# Mutating a helical minibinder against a flavodoxin-like protein

The target, a flavodoxin-like domain-containing protein from Lactobacillaceae: MAKVLIATYSRSGRTQGVAEELAQLIDADMYKIEVAPDTFDRDMYKTDEIATEQIKNNQYPKLVSEIPNVDQYDLILVGSPVWRGAPATPVHTFLEQIQNFPGKVASFYTDAGMADGYEDTFKEWAGKLNVLPAHEGSNDLAAWIKRLN

The starting minibinder, 68 residues long: FLPGDTEAERRKKLRDFLIEPLKPAARAAKAMIREAKARGIITPKQAKEAMEELKYVVTIAQLHIEQI

This is the structural model for those sequences.
């Protein structure tokens, strides 16, 4: 039986809501990808600028939530909002810290109609990880999970 | 909104209501950029810049709606 981790970054809870729907479909551990409270700004324009500078400088934010030992999992589902066609920048830090994970990863994401480049960028950030096809939103989650097996 | 909804449920319904029309609007804008490039009205560089600007605008709108 595959053991699953759902690792989610969610600023407002929208992506966390999809993660919670996934947890109703499969037996999985939940992990919240979290950063320090002052990493981003309440002003959405400033948050975009901060994330853009992080990517430009290749200096991604540290996580404040301890990553569980991933050796116990066969599959990690990674949730993120879409920011400028990419995952939110804390996801990069998470993927960087699990590079020795021998199992499979797959991303799910929440957007507002502009996710172009997300899957390519996620795969780039995932490096050596074994990346399976991603999924947009909360529709047809059961079908997506079935395709990952 | 329904009388029995919690504040959190009301906020989610409002966010979903505002997000939903953004998706077809973004698709239409993408199609217009791609058509303009294909017809030679804009250069590939201009199309790339327009796509990046569209990504920015949609991200800002998404972040605003999600703060509700």
């Amino acid at each position: 039986m595959a053991k699953v981790l759902i690792a989610t970054y969610s600023r407002s809870g929208r992506t966390q809501g999809v993660a919670e729907e996934l947890a109703q479909l499969i037996d999985a551990d939940m992990y919240k990808i979290e950063v320090a409270p002052d990493t981003f700004d309440r002003d959405m324009y400033k948050t975009d600028e901060i994330a853009t500078e992080q990517i430009k400088n290749n200096q991604y934010p540290k996580l404040v939530s301890e990553i569980p030992n991933v050796d116990q999992y066969d599959l990690i589902l990674v949730g993120s909002p879409v920011w400028r066609g990419a995952p939110a920048t804390p996801v990069h830090t998470f993927l960087e810290q699990i590079q020795n994970f021998p199992g499979k990863v797959a991303s799910f994401y929440t957007d507002a109609g502009m996710a172009d480049g997300y899957e390519d960028t996620f795969k780039e950030w995932a490096g050596k990880l074994n990346v399976l096809p991603a999924h947009e939103g909360s529709n047809d989650l059961a079908a997506w999970i079935k395709r990952l097996n | 909104f329904l009388p029995g909804d919690t504040e959190a449920e009301r906020r989610k319904k409002l966010r979903d209501f505002l997000i939903e029309p953004l998706k077809p609007a973004a698709r239409a804008a993408k199609a217009m950029i791609r058509e303009a490039k294909a017809r030679g009205i804009i250069t590939p560089k201009q199309a790339k810049e327009a796509m990046e600007e569209l990504k920015y605008v949609v991200t800002i709108a998404q972040l605003h709606i999600e703060q509700i």

The site was mostly loops: target Arg11 and Ser12, Trp83 to Gly85, and Asp111 to Asp116, with Glu136 nearby. Target helices added Arg14, Met44, Tyr45 and Asp48. The binder's first helix lay along the loop around target Gly113, while its second reached from target Met114 across Trp83 to Met44.

All structures and outcomes here were computed, and none was measured in a laboratory. Mutations always refer to the binder, and each design was made from the current lead, the best sequence up to that point.

## 1. R27Y + Q67E

Predicted binding after R27Y + Q67E was better than that of the starting binder. In the first helix, Tyr27 packed on target Gly113, where arginine had made no lasting contact. In the second, Glu67 kept glutamine's contact with target Met44 and added a salt bridge to target Arg11. Either could have helped, and both were carried forward.

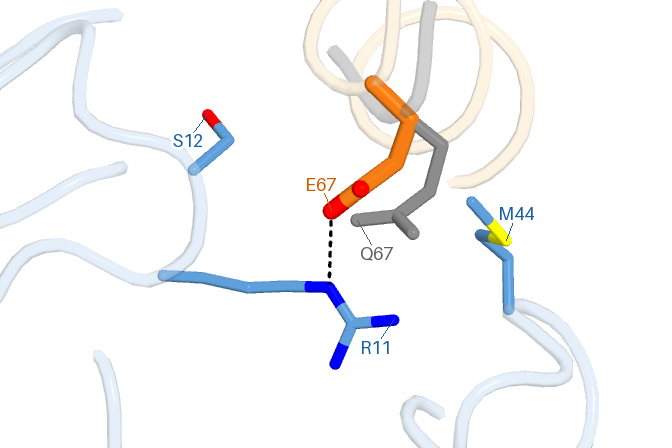
Q67E beside target Arg11, Ser12 and Met44, with the old side chain gray, the new one orange and target residues blue. Only one of the repeated predictions is pictured each time, with dashes for its possible hydrogen bonds; the text goes by what most predictions agree on, which may be fewer bonds.

## 2. K23A + A26N + E66Q

The K23A + A26N + E66Q variant was predicted to bind far less strongly than the current lead. Ala23 gave up lysine's salt bridge to target Glu136, and Gln66 lost glutamate's to target Arg14. New hydrogen bonds, from Asn26 to the target Ala112 backbone and from the Gln66 side chain to target Ser12, apparently did not compensate.

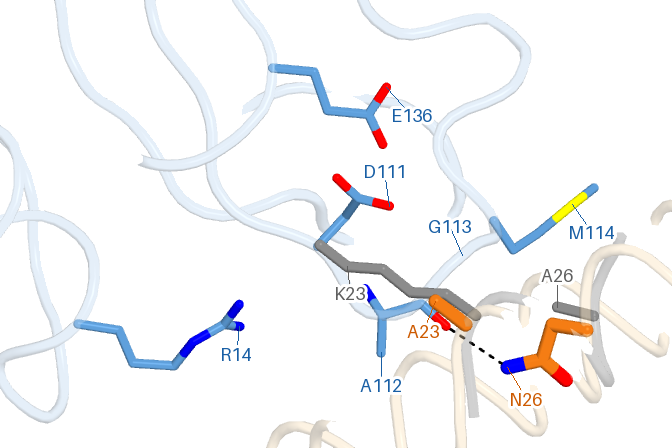
K23A and A26N near target Asp111 to Met114, Arg14 and Glu136.

## 3. A26I + Y56D

With A26I + Y56D, expected affinity fell sharply, and no reliable pose emerged. Ala26 had sat against target Gly113, and Tyr56 against target Tyr45, Asp48 and Arg84. Isoleucine may have crowded the loop, or aspartate may have been repelled by Asp48.

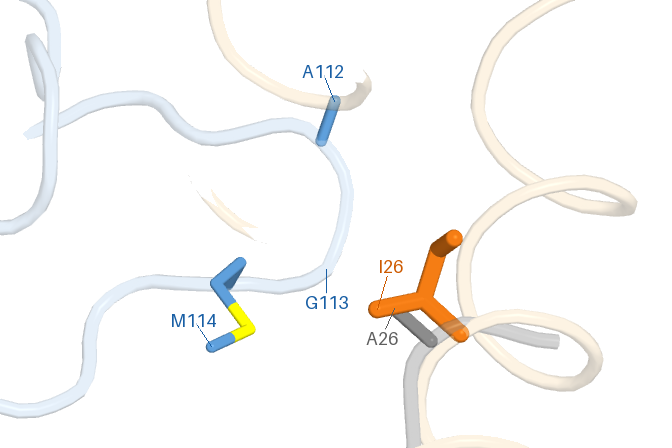
A26I beside target Ala112, Gly113 and Met114.

## 4. L14I

Per the model, L14I probably boosted affinity. Neither side chain at this first-helix position steadily touched the target. Binder Gln62 moved a backbone hydrogen bond from target Val82 to Thr110, but that hardly explains the gain. L14I joined the current lead.

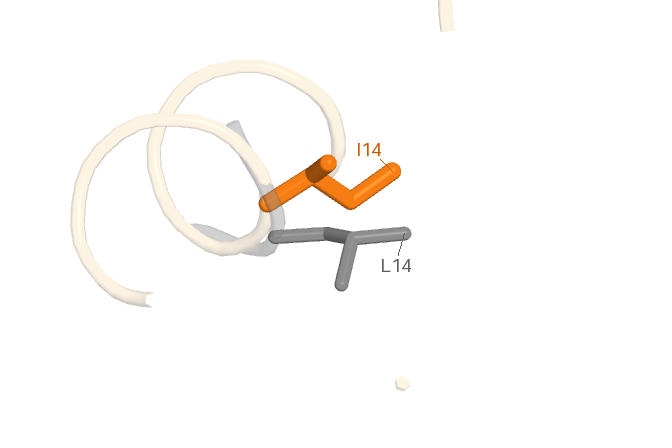
L14I, with no target residue close enough to draw.

## 5. R10K

Relative to the current lead, R10K seemed to disfavor complex formation in the model. Position 10 also lay off the interface. Binder Ile19 lost contact with target Ala112, and Gln62 returned to target Val82, so any effect was presumably indirect.

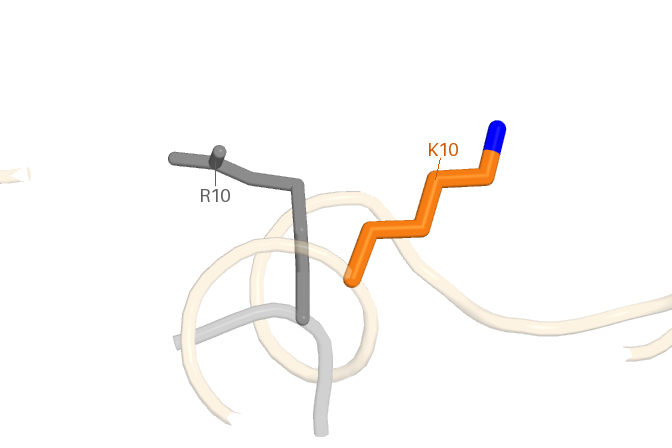
R10K, with no target residue within drawing range.

## 6. L18G

Predicted binding after L18G was far worse than that of the current lead. Leu18 had no steady target contact, yet binder Tyr56 and His64 both came off target Tyr45. Glycine favors helices poorly and may have loosened the binder's fold.

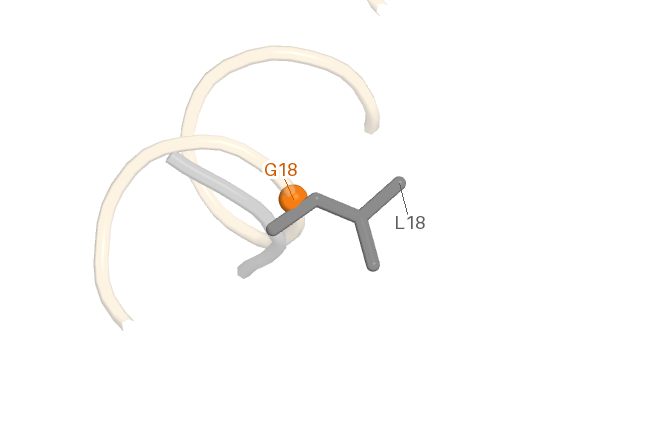
L18G, with no target residue nearby to draw.

## 7. A26S

The A26S variant was predicted to bind about as strongly as the current lead. Serine kept alanine's packing on target Gly113 and added a hydrogen bond to the target Ala112 backbone. Such a bond may only repay the cost of shedding water, and the mutation was not adopted here.

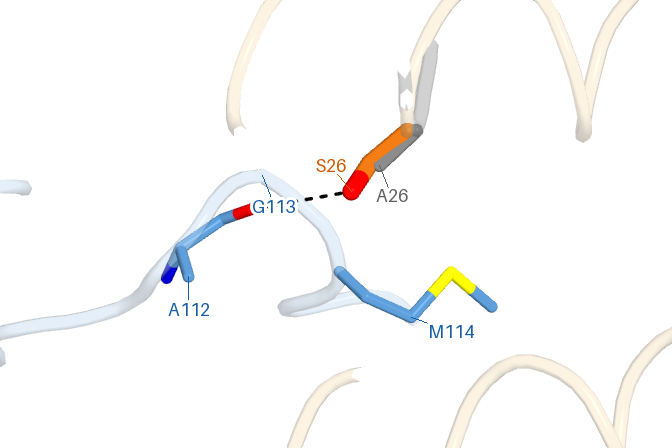
A26S against target Ala112, Gly113 and Met114.

## 8. I19V + H64Y + E66D

With I19V + H64Y + E66D, expected affinity dropped steeply. Val19 still met target Ala112 and now touched Arg14, while Tyr64 kept target Met44 but lost Tyr45. Asp66, a methylene shorter than glutamate, no longer formed the salt bridge to target Arg14, suggesting that reach mattered as well as charge.

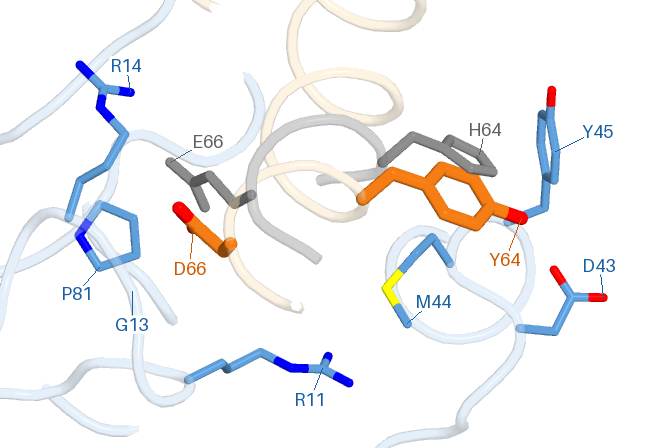
E66D and H64Y near target Arg11, Arg14, Met44 and Tyr45.

## 9. L18G + M32A

Per the model, L18G + M32A probably lowered affinity. Neither first-helix position held a target contact. Binder Tyr56 and His64 again left target Tyr45, while Lys23 gained a salt bridge to target Asp111. The loss was milder than with L18G alone, so M32A appeared to cushion it.

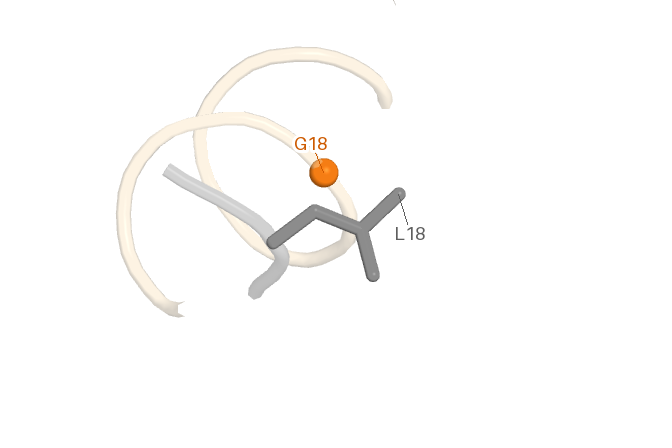
L18G in the double mutant, with no target residue close enough to draw.

## 10. R15K + Q62F + H64F

In the model, R15K + Q62F + H64F seemed to strongly disfavor complex formation. Lys15 withdrew from the like-charged target Arg14. Phe62 packed in glutamine's place but could not reproduce its hydrogen bonds to the target Thr110 and Ala112 backbone. Phe64 lost target Tyr45, and the salt bridge from binder Glu66 to target Arg14 also went.

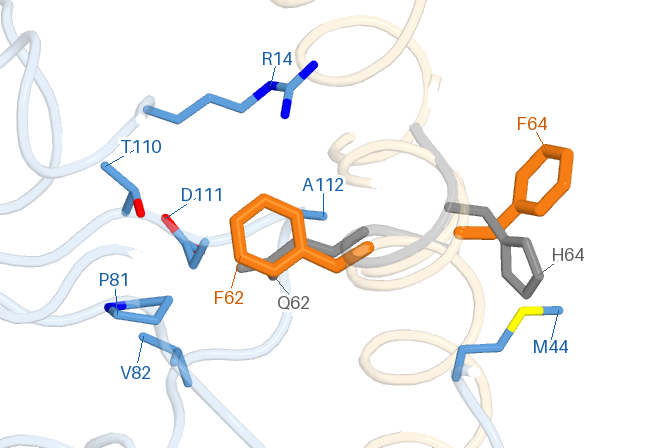
Q62F and H64F near target Met44, Pro81 and Thr110 to Ala112.

## 11. I14L + K45E + L63M

Predicted binding after I14L + K45E + L63M was much worse than that of the current lead. Met63 kept leucine's packing on target Met44 and Trp83 and added Thr47, while positions 14 and 45 stayed off the interface. The contacts do not explain the loss, although I14L undid an earlier gain.

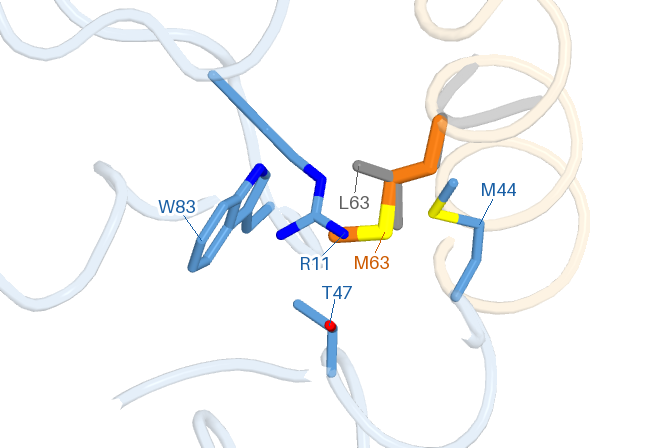
L63M among target Arg11, Met44, Thr47 and Trp83.

## 12. E67L

The E67L variant was predicted to bind far more weakly than the current lead. Leucine lost the salt bridge to target Arg11 and only grazed Met44, and neighboring binder Glu66 let go of target Arg14. This single mutation argued for an acid at position 67.

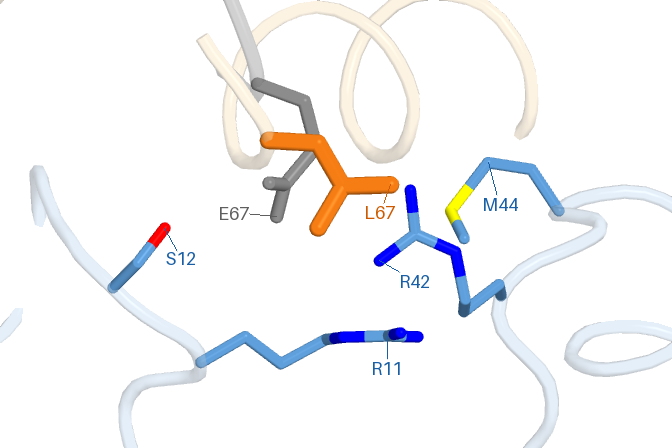
E67L near target Arg11, Ser12, Arg42 and Met44.

## 13. K55R + E67I

With K55R + E67I, expected affinity fell heavily. Arg55 kept lysine's packing on target Arg84 and Met114 and hydrogen-bonded to the target Asp116 backbone. Ile67 still touched target Met44, but the salt bridges from positions 66 and 67 both vanished, as with E67L, making that loss the likelier cause.

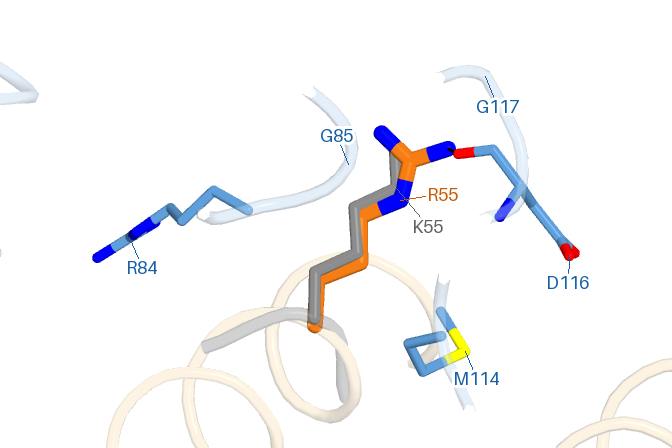
K55R beside target Arg84, Met114 and Asp116.

## 14. L54R + Y56L + E67R

Per the model, L54R + Y56L + E67R probably cut affinity severely, and the binder could not be placed with confidence. The mutations replaced the leucine on target Met114, removed the ring beside target Tyr45 and swapped target Arg11's acidic partner for a like charge. Any of these could have contributed.

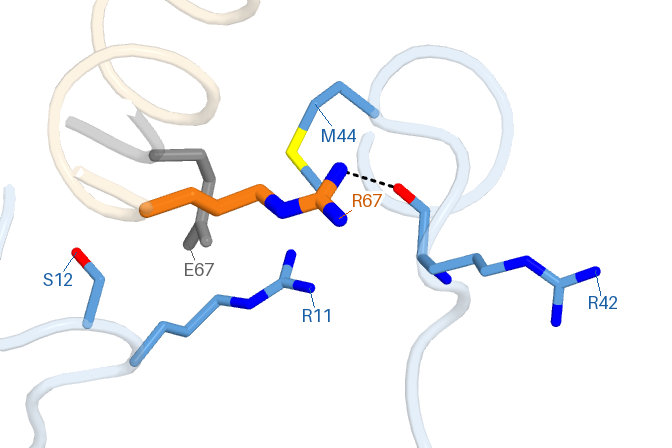
E67R near target Arg11, Ser12, Arg42 and Met44.

## 15. P21Q + A26S + M32A

Relative to the current lead, P21Q + A26S + M32A seemed to favor complex formation in the model. Ser26 again hydrogen-bonded to the target Ala112 backbone, and binder Lys23 gained a salt bridge to target Asp111. Positions 21 and 32 made no steady contact, though removing a proline may have regularized the first helix. A26S alone had been neutral, and no single mutation can take the credit. All three were carried forward.

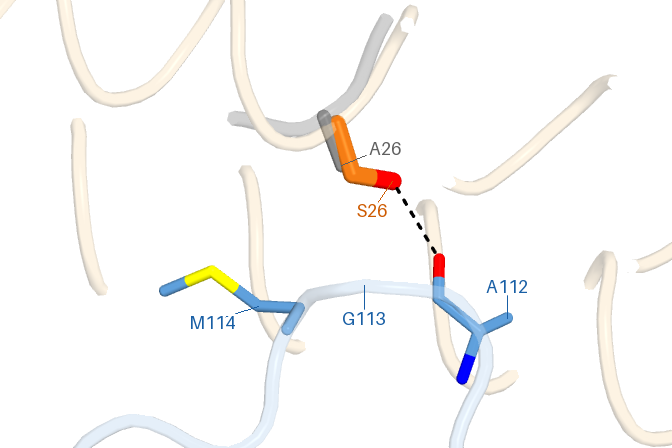
A26S in the triple mutant, beside target Ala112, Gly113 and Met114.

## 16. Y56R + H64I + E67Q

Predicted binding after Y56R + H64I + E67Q was worse than that of the current lead. Arg56 abandoned target Tyr45 and Asp48 and sat by the like-charged Arg84. Ile64 also lost target Tyr45, and Gln67 gave up the salt bridge to target Arg11.

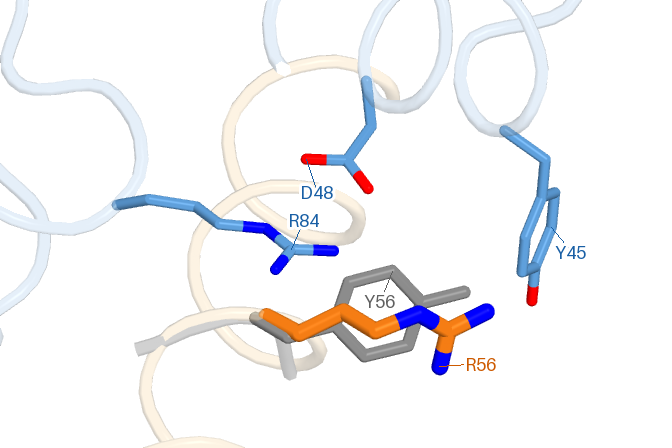
Y56R near target Tyr45, Asp48 and Arg84.

## 17. K23Y

The K23Y variant was predicted to bind less strongly than the current lead. Tyrosine still packed along the target loop and hydrogen-bonded to Asp111, but the salt bridges to target Asp111 and Glu136 were gone. Those apparently outweighed lysine's awkward proximity to target Arg14.

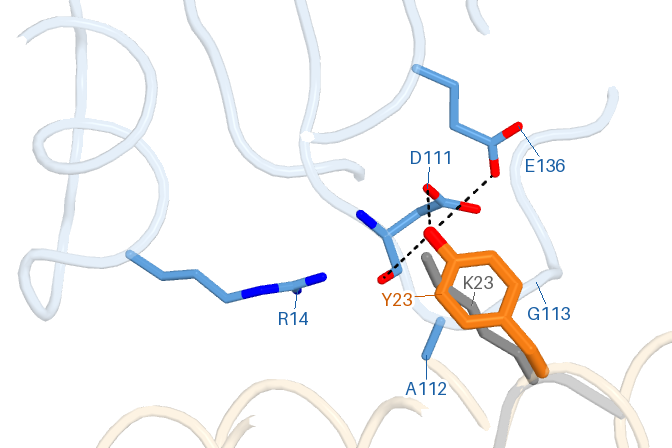
K23Y among target Arg14, Asp111 to Gly113 and Glu136.

## 18. K23I + L63P

With K23I + L63P, expected affinity declined steeply. Ile23 kept target Ala112 and Gly113 but lost lysine's salt bridges. Pro63 lost target Trp83 and may have distorted the second helix, since binder His64 left target Met44 and Glu67 left target Arg11.

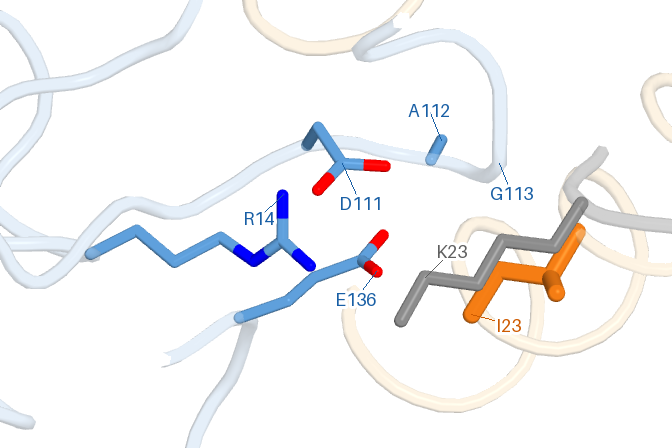
K23I among target Arg14, Asp111 to Gly113 and Glu136.

## 19. Y27F + Y56F

Per the model, Y27F + Y56F probably left affinity about unchanged. Phe27 no longer held target Gly113, while Phe56 kept tyrosine's packing on target Tyr45, Asp48 and Arg84. Neither hydroxyl appeared essential, and the current lead stayed as it was.

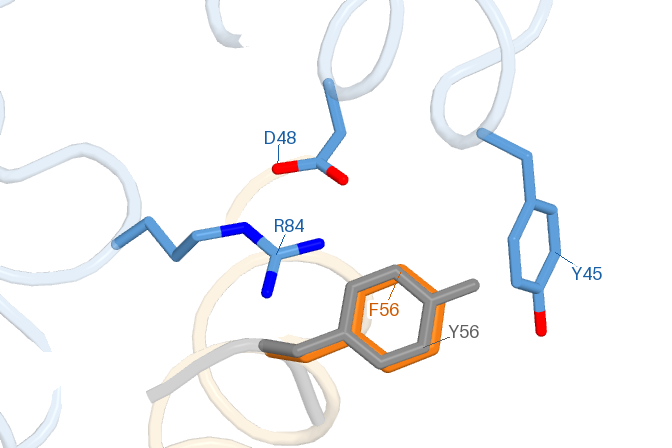
Y56F against target Tyr45, Asp48 and Arg84.

## The best design

Design 15 was the best overall, carrying L14I + P21Q + A26S + R27Y + M32A + Q67E. Its interface was confidently modelled, and its predicted binding was far better than that of the starting binder.

Its sequence: FLPGDTEAERRKKIRDFLIEQLKPASYAAKAAIREAKARGIITPKQAKEAMEELKYVVTIAQLHIEEI

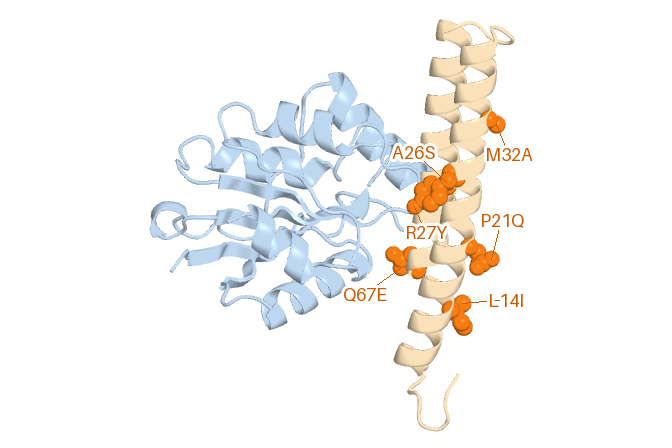
The final complex, with the target pale blue, the binder pale orange and side chains that differ from the start as orange spheres.

## What this target wants from a binder

The predictions favor matched charges: binder Glu67 and Glu66 facing target Arg11 and Arg14, and binder Lys23 reaching target Asp111 and Glu136. Single mutations support positions 23 and 67, while the case for 66 comes from combinations.

Combinations also point to a small residue, alanine or serine, at binder position 26, and to tyrosine or phenylalanine at 56. They suggest keeping Gln62 for hydrogen bonds to the target backbone, and Leu63 and His64 against target Met44, Trp83 and Tyr45. Binder Lys30 and Arg34 paired with target Asp116, and Val58 and Thr59 packed on the loops, but these were never varied.

Away from the interface, the predictions favor binder Arg10, Ile14 and Leu18. They discourage hydrophobic replacements for the salt-bridging residues, glycine at 18 and probably proline at 63. An extra hydrogen bond or packing contact did not by itself ensure better predicted binding.